# Reading a minibinder's interface with an ester cyclase

The starting design was an 80-residue minibinder that laid its first two helices against an ester cyclase from Chroococcaceae.

Target sequence: MSLEQNKSIVLQAYEAFDRGDIETGKALIASDITGCVMGSYTLKGADAFFEYALKMRDAFPDGRHTFEDAIAEDDKVVTRGMFSGTHLAEIMGVPPTGKQVTFSVVHIDRVVNGQVVEHWGQADVMALMQQLGIVNSPALRAS

Starting binder: SGGASAEDFLVAEVFIEYADKTKSINAFEFAVDFMDNHGMLDEEEKKELEELLEKAKKNPEGKDELAEKLKKILEKRMKQ

Co-folded model of the target and the binder:
């Protein structure tokens, strides 16, 4: 598939995630997808990724990815931007705060035959924790 | 063990302090999970923390013990 087709597949997957469209998401990711979220949390199989996605949807029902860059090379797509939402259910051991959050995200997705077969995701967890109020103001500027 | 970045250690420290401040079992569980998933725990430490988590669910003194153990493990890993 072309680089533009690969970018489209990945961007459609994030749009389905954002609107809670599990059925469309299942068509766009391979059943045996592998990878990680938050840098190191290994997930195997589409069911594990959907469980993670549903947890994120519960915590941030208005959650939305806004990408600044989408770059395709070979069979991989890099997306870089922000995730934003309102914290309305428990996540990371933190009960709902009602706070609006916006934090940086970056992903690498490998696409084969129109499906995501591998996903690596990283998020600015420190910024998220600061915005949720569980950090006593670090002295350092967030970047 | 121990493939964690400097940022991972900072995040772990924040979650440990949050759990200790709030005495929240859910926050302690997340702190343990975070350290485990970032390679900060060996098998003996995992087992010990599981036992301390169960103790902490039953009694407030267990929460202080769990917080102290988590801080000690984190300090040990930061010095490696």
């Amino acid at each position: 598939m072309s680089l533009e087709q690969n970018k489209s597949i990945v961007l459609q997957a994030y749009e389905a995630f954002d609107r809670g469209d599990i059925e469309t998401g299942k068509a766009l990711i391979a059943s045996d997808i592998t990878g990680c979220v938050m840098g190191s949390y290994t997930l195997k199989g589409a069911d594990a990724f959907f469980e993670y996605a549903l947890k994120m949807r519960d915590a941030f029902p208005d959650g939305r990815h806004t990408f600044e860059d989408a770059i395709a090379e070979d069979d991989k797509v890099v997306t870089r931007g922000m995730f934003s939402g309102t914290h309305l259910a428990e996540i990371m051991g933190v009960p709902p705060t009602g706070k609006q959050v916006t934090f940086s995200v970056v992903h690498i997705d490998r696409v084969v035959n129109g499906q995501v077969v591998e996903h690596w995701g990283q998020a600015d967890v420190m910024a998220l924790m600061q915005q949720l109020g569980i950090v006593n103001s670090p002295a350092l500027r967030a970047s | 063990s121990g493939g964690a970045s400097a940022e991972d250690f900072l995040v772990a420290e924040v979650f440990i302090e949050y759990a200790d401040k709030t005495k929240s079992i859910n926050a302690f569980e997340f702190a343990v999970d975070f350290m485990d998933n970032h390679g900060m725990l060996d098998e003996e430490e995992k087992k010990e923390l599981e036992e301390l988590l169960e103790k902490a669910k039953k009694n407030p003194e267990g929460k202080d013990e769990l917080a102290e153990k988590l801080k000690k493990i984190l300090e040990k890993r930061m010095k490696q």

All structures and binding effects described here came from computation, not measurement.

On binder helix 1, Val11, Val14, Phe15 and Tyr18 covered a hydrophobic patch formed by the target's Met92, Val94, Met129, Ile134 and Val135. Binder Glu7 sat near target Asp124, another negative charge. On helix 2, binder Phe30 leaned on target Met92, while binder Asn37 and His38 met the target's Ser40–Tyr41 segment, where a loop runs into a strand.

Each mutant carried one or more swaps in the binder and was compared with the reference, the best design up to that point.

## Helix 1 and the hydrophobic patch

The binder with Leu10→Glu was a stronger predicted hit than the starting design and became the reference. Leucine had only grazed target Met126, and glutamate grazed target Met126 and Leu140, while binder Val11 gained contact with target Val125. A charged side chain may have suited this rim position better than a hydrophobic one with little to cover.

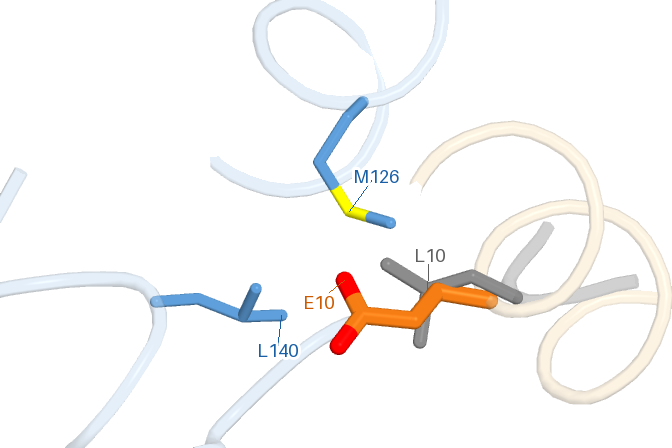
Leu10→Glu near target Met126 and Leu140, with the old side chain gray, the new one orange and target residues blue. Throughout, dashed lines are the polar contacts of just the one model drawn; the discussion ignores those that don't recur across predictions.

With Phe15→His, the binder was predicted to grip the target far worse. Phenylalanine had nestled among target Met92, Met129 and Ile134, whereas the mutant could not be placed reliably. Histidine is smaller and more polar, probably a poor match for such greasy neighbours.

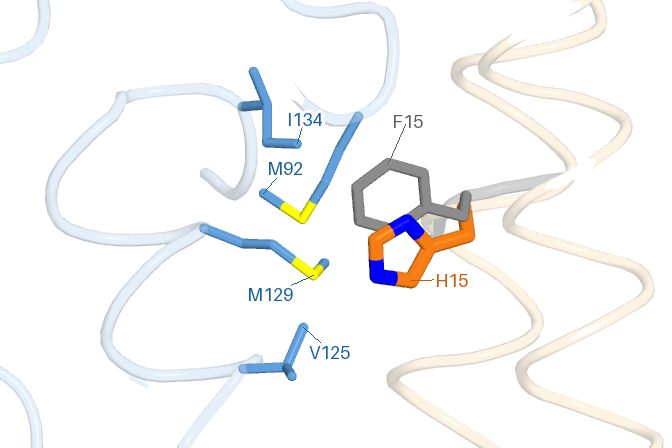
Phe15→His laid onto the reference pose, with target Met92, Val125, Met129 and Ile134.

Tyr18→Ile was evaluated next, and its computed binding was far weaker than the reference's. Tyrosine had rested on target loop residues Val94 and Ile134; no trustworthy arrangement emerged with isoleucine. A short, branched side chain may have lacked the ring's reach, however hydrophobic it was.

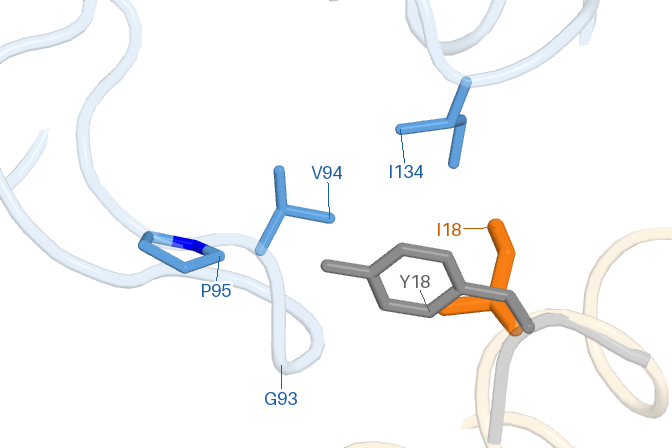
Tyr18→Ile laid onto the reference pose, with target Gly93, Val94, Pro95 and Ile134.

The Phe15→Arg + Phe34→Ile mutant was expected to bind far more weakly than the reference, and its placement was uncertain. Arginine put a charge where Phe15 had met the hydrophobic patch. On helix 2, binder Phe34 had made a backbone hydrogen bond to target Ser40. Burying a charge is costly, but neither swap was tested alone, so the blame could not be divided.

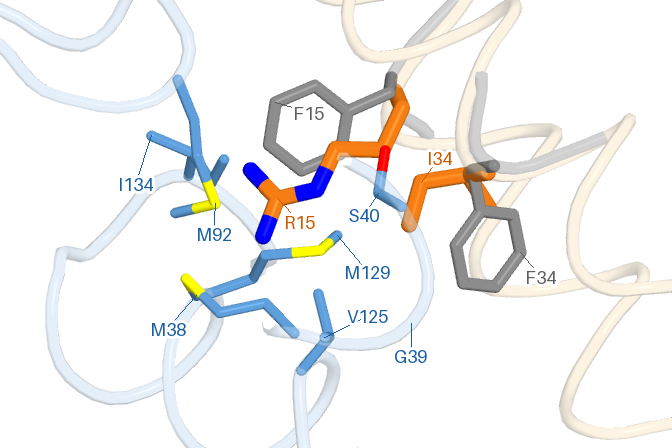
Phe15→Arg + Phe34→Ile laid onto the reference pose, with target residues including Met38, Ser40, Met92 and Met129.

## Helix 2, the target strand and nearby loops

The binder with His38→Thr was modelled as a stronger hit, and this swap joined Glu10 in the reference. Histidine had by then only brushed target Gly39 and Gln122, while threonine settled against target Ser40 and Tyr41.

Elsewhere, binder Asp8 and Asp33 gained hydrogen bonds to target Ser40 and Tyr41, respectively, and binder Val14 reached target Met126. Binder Glu7 no longer sat close to target Asp124, although binder Phe15 lost contact with target Ile134. The smaller side chain plausibly let both helices seat more comfortably.

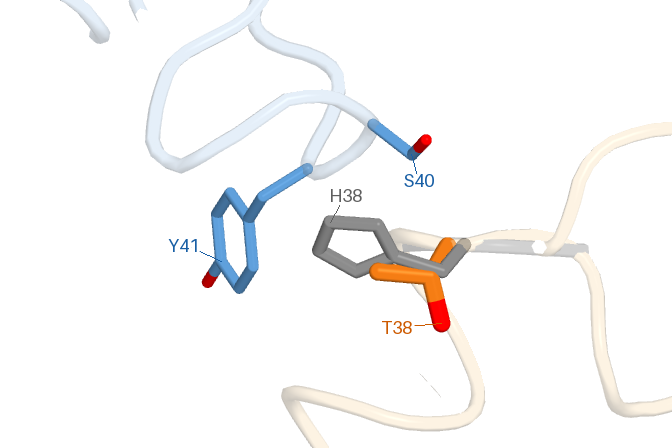
His38→Thr beside target Ser40 and Tyr41, with the old binder laid onto the new pose.

With Asp33→Ala, the predicted grip was worse. Alanine still touched target Tyr41 but could not keep aspartate's hydrogen bond to it. The binder shifted: its Asp8 lost the bond to target Ser40, and its Glu7 returned toward target Asp124. Gains such as a hydrogen bond from binder Tyr18 to the backbone of target Gly93 did not compensate, suggesting that Asp33 helped hold the alignment.

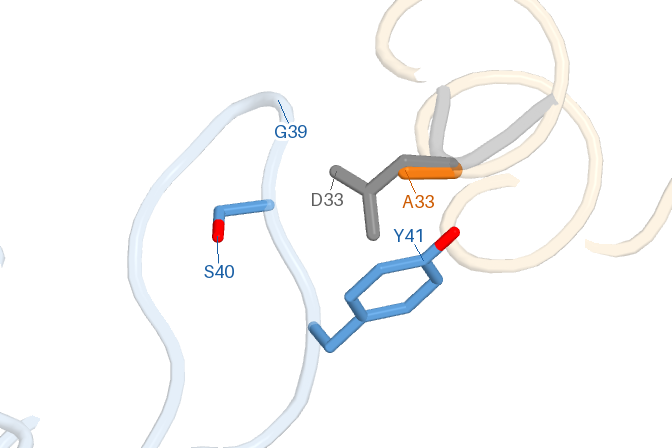
Asp33→Ala near target Gly39, Ser40 and Tyr41, with the old binder laid onto the new pose.

When Asp33→Trp was evaluated, computed binding fell far below the reference's. No dependable pose was found. Tryptophan, like alanine, removed the carboxylate that had bonded to target Tyr41, and its bulk may also have crowded the site.

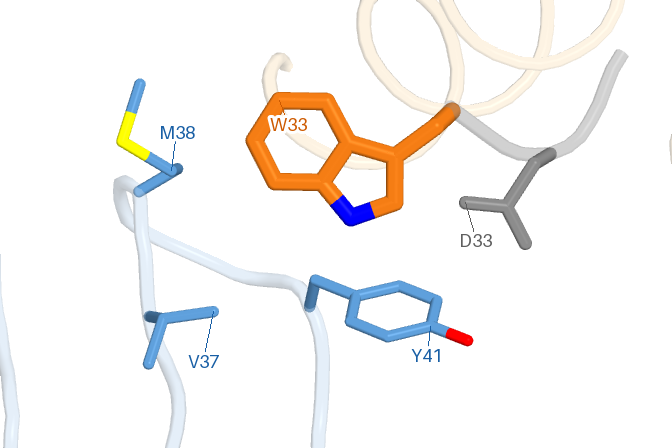
Asp33→Trp with target Val37, Met38 and Tyr41.

The Ser24→Gln + Phe30→Leu mutant was predicted to show far weaker binding than the reference. Ser24, in a binder loop, had only skimmed target Gly93, whereas Phe30 had pressed on target Met92. The mutant had no reliable placement, and this pair alone could not show which swap was responsible.

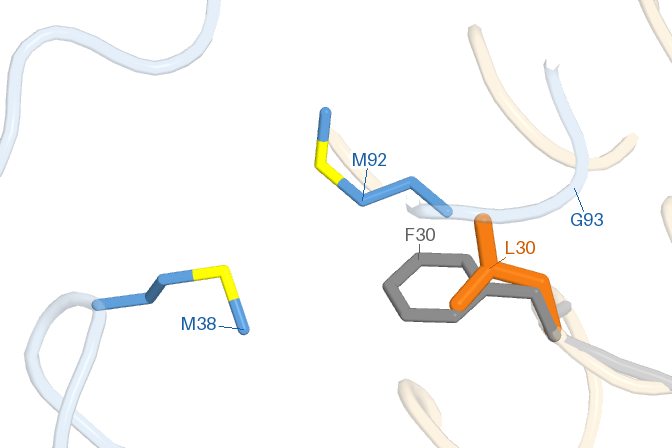
Phe30→Leu from the double mutant, laid onto the reference pose with target Met38, Met92 and Gly93.

The binder with Phe30→Leu alone was a far weaker predicted hit, again without a convincing pose. This swap was therefore enough to cause a large loss. Methionine often sits favorably against an aromatic face, and leucine probably could not offer target Met92 the same broad surface.

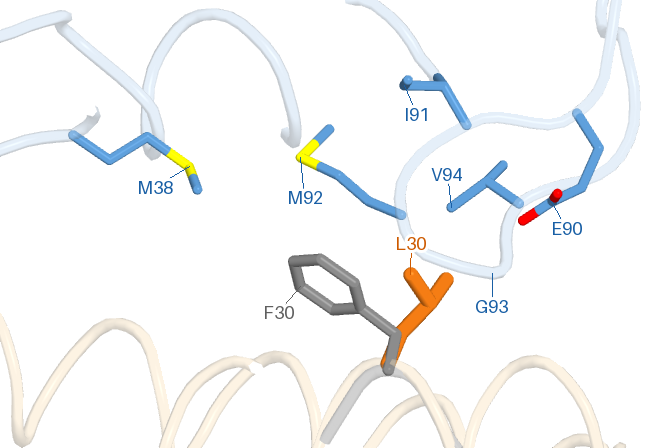
Phe30→Leu laid onto the reference pose, with target Met38 and Glu90 through Val94.

With Asn37→Val, the modelled grip was far worse. Asparagine had lain against target Tyr41 and formed backbone hydrogen bonds with target Thr42. Valine kept the Tyr41 contact but lost those bonds, and binder Thr38 parted from target Tyr41. Valine branches close to the main chain, which may have disfavored the backbone geometry needed to meet the strand.

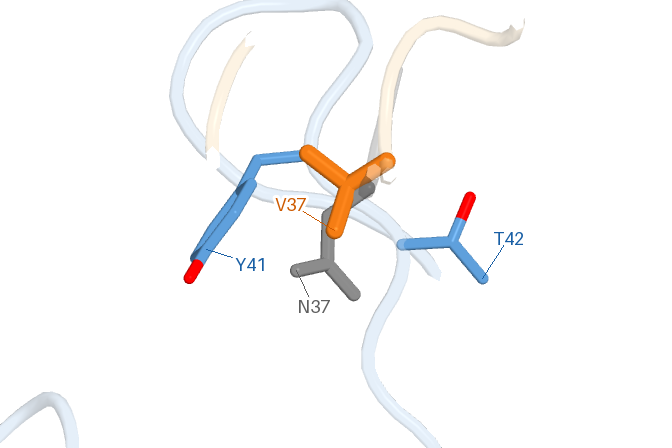
Asn37→Val beside target Tyr41 and Thr42.

## The binder's amino-terminal end and its neighbours

Glu7→Tyr + Asn37→Lys was evaluated and predicted to bind more strongly, so both swaps entered the reference. Glutamate had made only glancing contact with target Gln122 and Ala123; tyrosine hydrogen-bonded to the backbone of target Val125 and removed a negative charge from this end of helix 1. Lysine, unbranched near the main chain, preserved asparagine's contacts with target Tyr41 and Thr42. The new bond offered a plausible explanation, but the credit belonged to the pair.

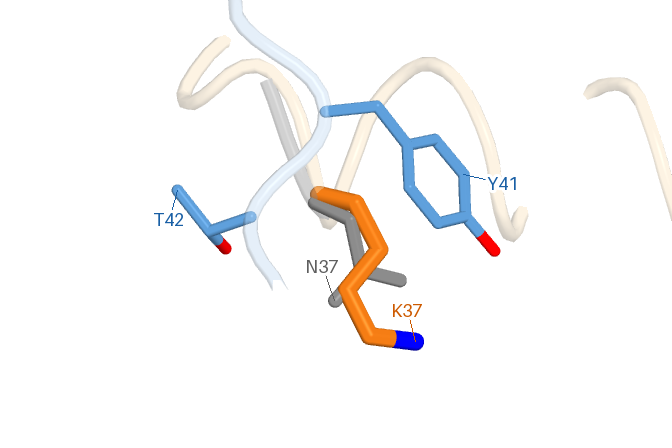
Asn37→Lys from the double mutant, beside target Tyr41 and Thr42.

The Gly2→Asn mutant was expected to bind on par with the reference and was not kept. Neither residue made lasting contact with the target from this loop position. Binder Asn26 stopped resting against target Glu90, at no evident cost.

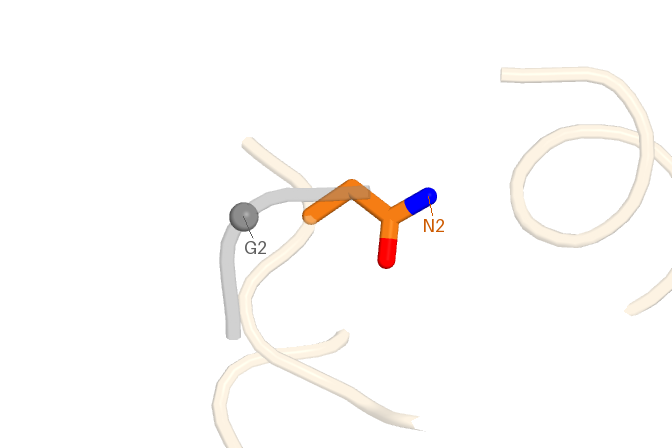
Gly2→Asn, with no target residue close enough to draw.

The binder with Tyr7→Leu was a weaker computed hit than the reference. The hydrogen bond to the backbone of target Val125 disappeared, leaving a light touch on target Gln122. This suggested that tyrosine's reach and hydroxyl supplied something a plain hydrophobic side chain could not.

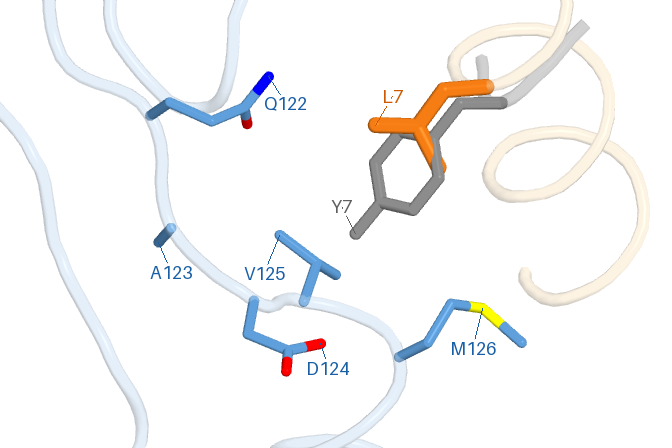
Tyr7→Leu beside target Gln122 through Met126.

With Asp8→Asn, the binder was predicted to hold the target less well. Both side chains hydrogen-bonded from helix 1 to target Ser40, so the contacts did not explain the loss. A charged carboxylate may simply have been the better acceptor.

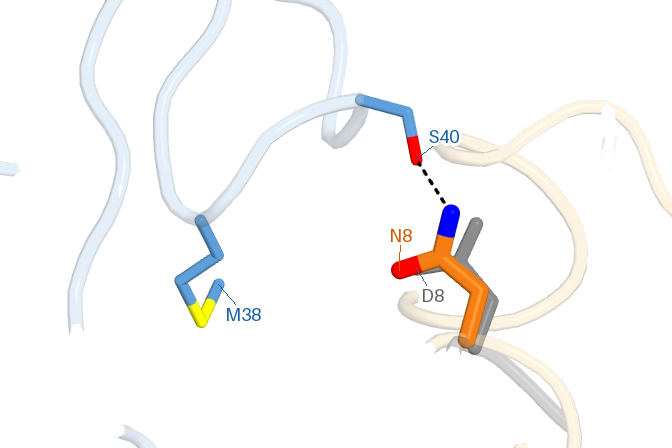
Asp8→Asn with target Met38 and Ser40.

## Side chains facing the target's methionines

Val11→Leu was evaluated, and its modelled binding was about as strong as that of the reference, which stayed unchanged. Valine had contacted target Met126, and the longer leucine also reached target Val125. However, binder Val14 and Asn26 lost their packing against target Met129 and Glu90, respectively, perhaps cancelling the gain.

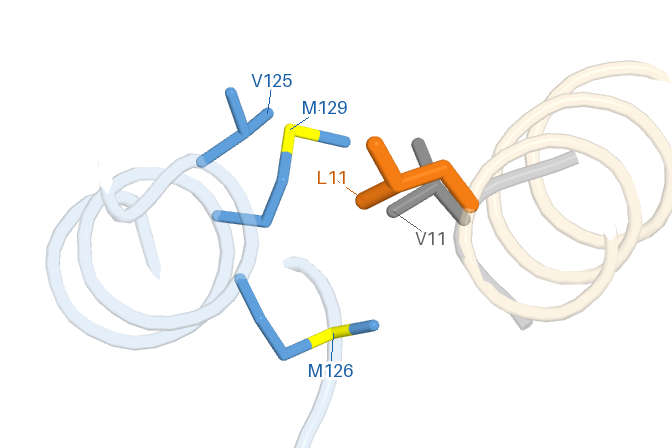
Val11→Leu with target Val125, Met126 and Met129.

The Ser5→Thr + Phe34→Tyr mutant was expected to show far weaker binding, and its position on the target was unresolved. Ser5, in a binder loop, had no persistent target partner, while Phe34 had fitted against target Met38 and Tyr41. An added hydroxyl might have been hard to accommodate there, but the swaps were never separated.

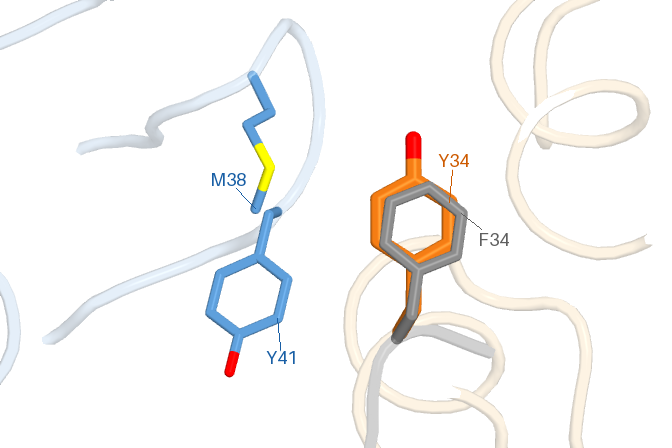
Phe34→Tyr from the double mutant, laid onto the reference pose with target Met38 and Tyr41.

## The interface as a whole

The best design carried Glu7→Tyr + Leu10→Glu + Asn37→Lys + His38→Thr. Its predicted binding was far better than the starting design's, and its interface was modelled with confidence.

Final binder: SGGASAYDFEVAEVFIEYADKTKSINAFEFAVDFMDKTGMLDEEEKKELEELLEKAKKNPEGKDELAEKLKKILEKRMKQ

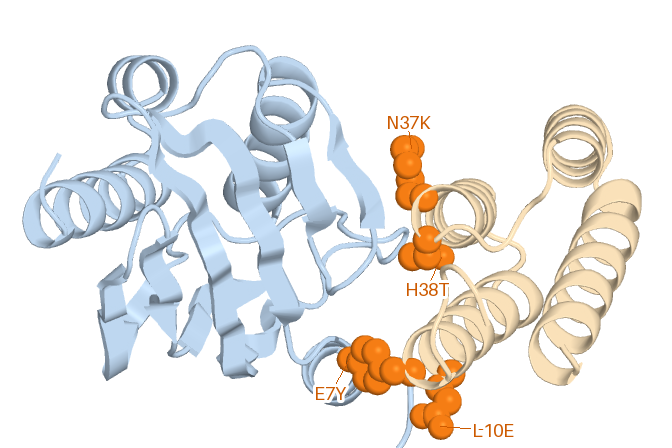
The final complex, with the target pale blue, the binder pale orange and side chains that differ from the start as orange spheres.

The predictions favored aromatic binder residues over the target's hydrophobic surface: Phe15 against target Met92 and Met129, Tyr18 against target Val94 and Ile134, and Phe30 against target Met92. Binder Phe34 probably belonged in this group, though it was only changed in double mutants. Binder Val11 and Val14 covered the target helix around Met126, with leucine tolerated at position 11.

Around that core, they favored binder side chains able to hydrogen-bond: Tyr7 to the backbone of target Val125, Asp8 to target Ser40 and Asp33 to target Tyr41. They also preferred glutamate at binder position 10, compact threonine at 38, and a residue at 37, such as lysine or asparagine, that kept the backbone bonds to target Thr42.

The changes to avoid, by these predictions, were polar or charged residues at binder position 15, aliphatic replacements for the rings at 18 and 30, valine at 37, leucine at 7, and loss of the aspartate at 8 or 33.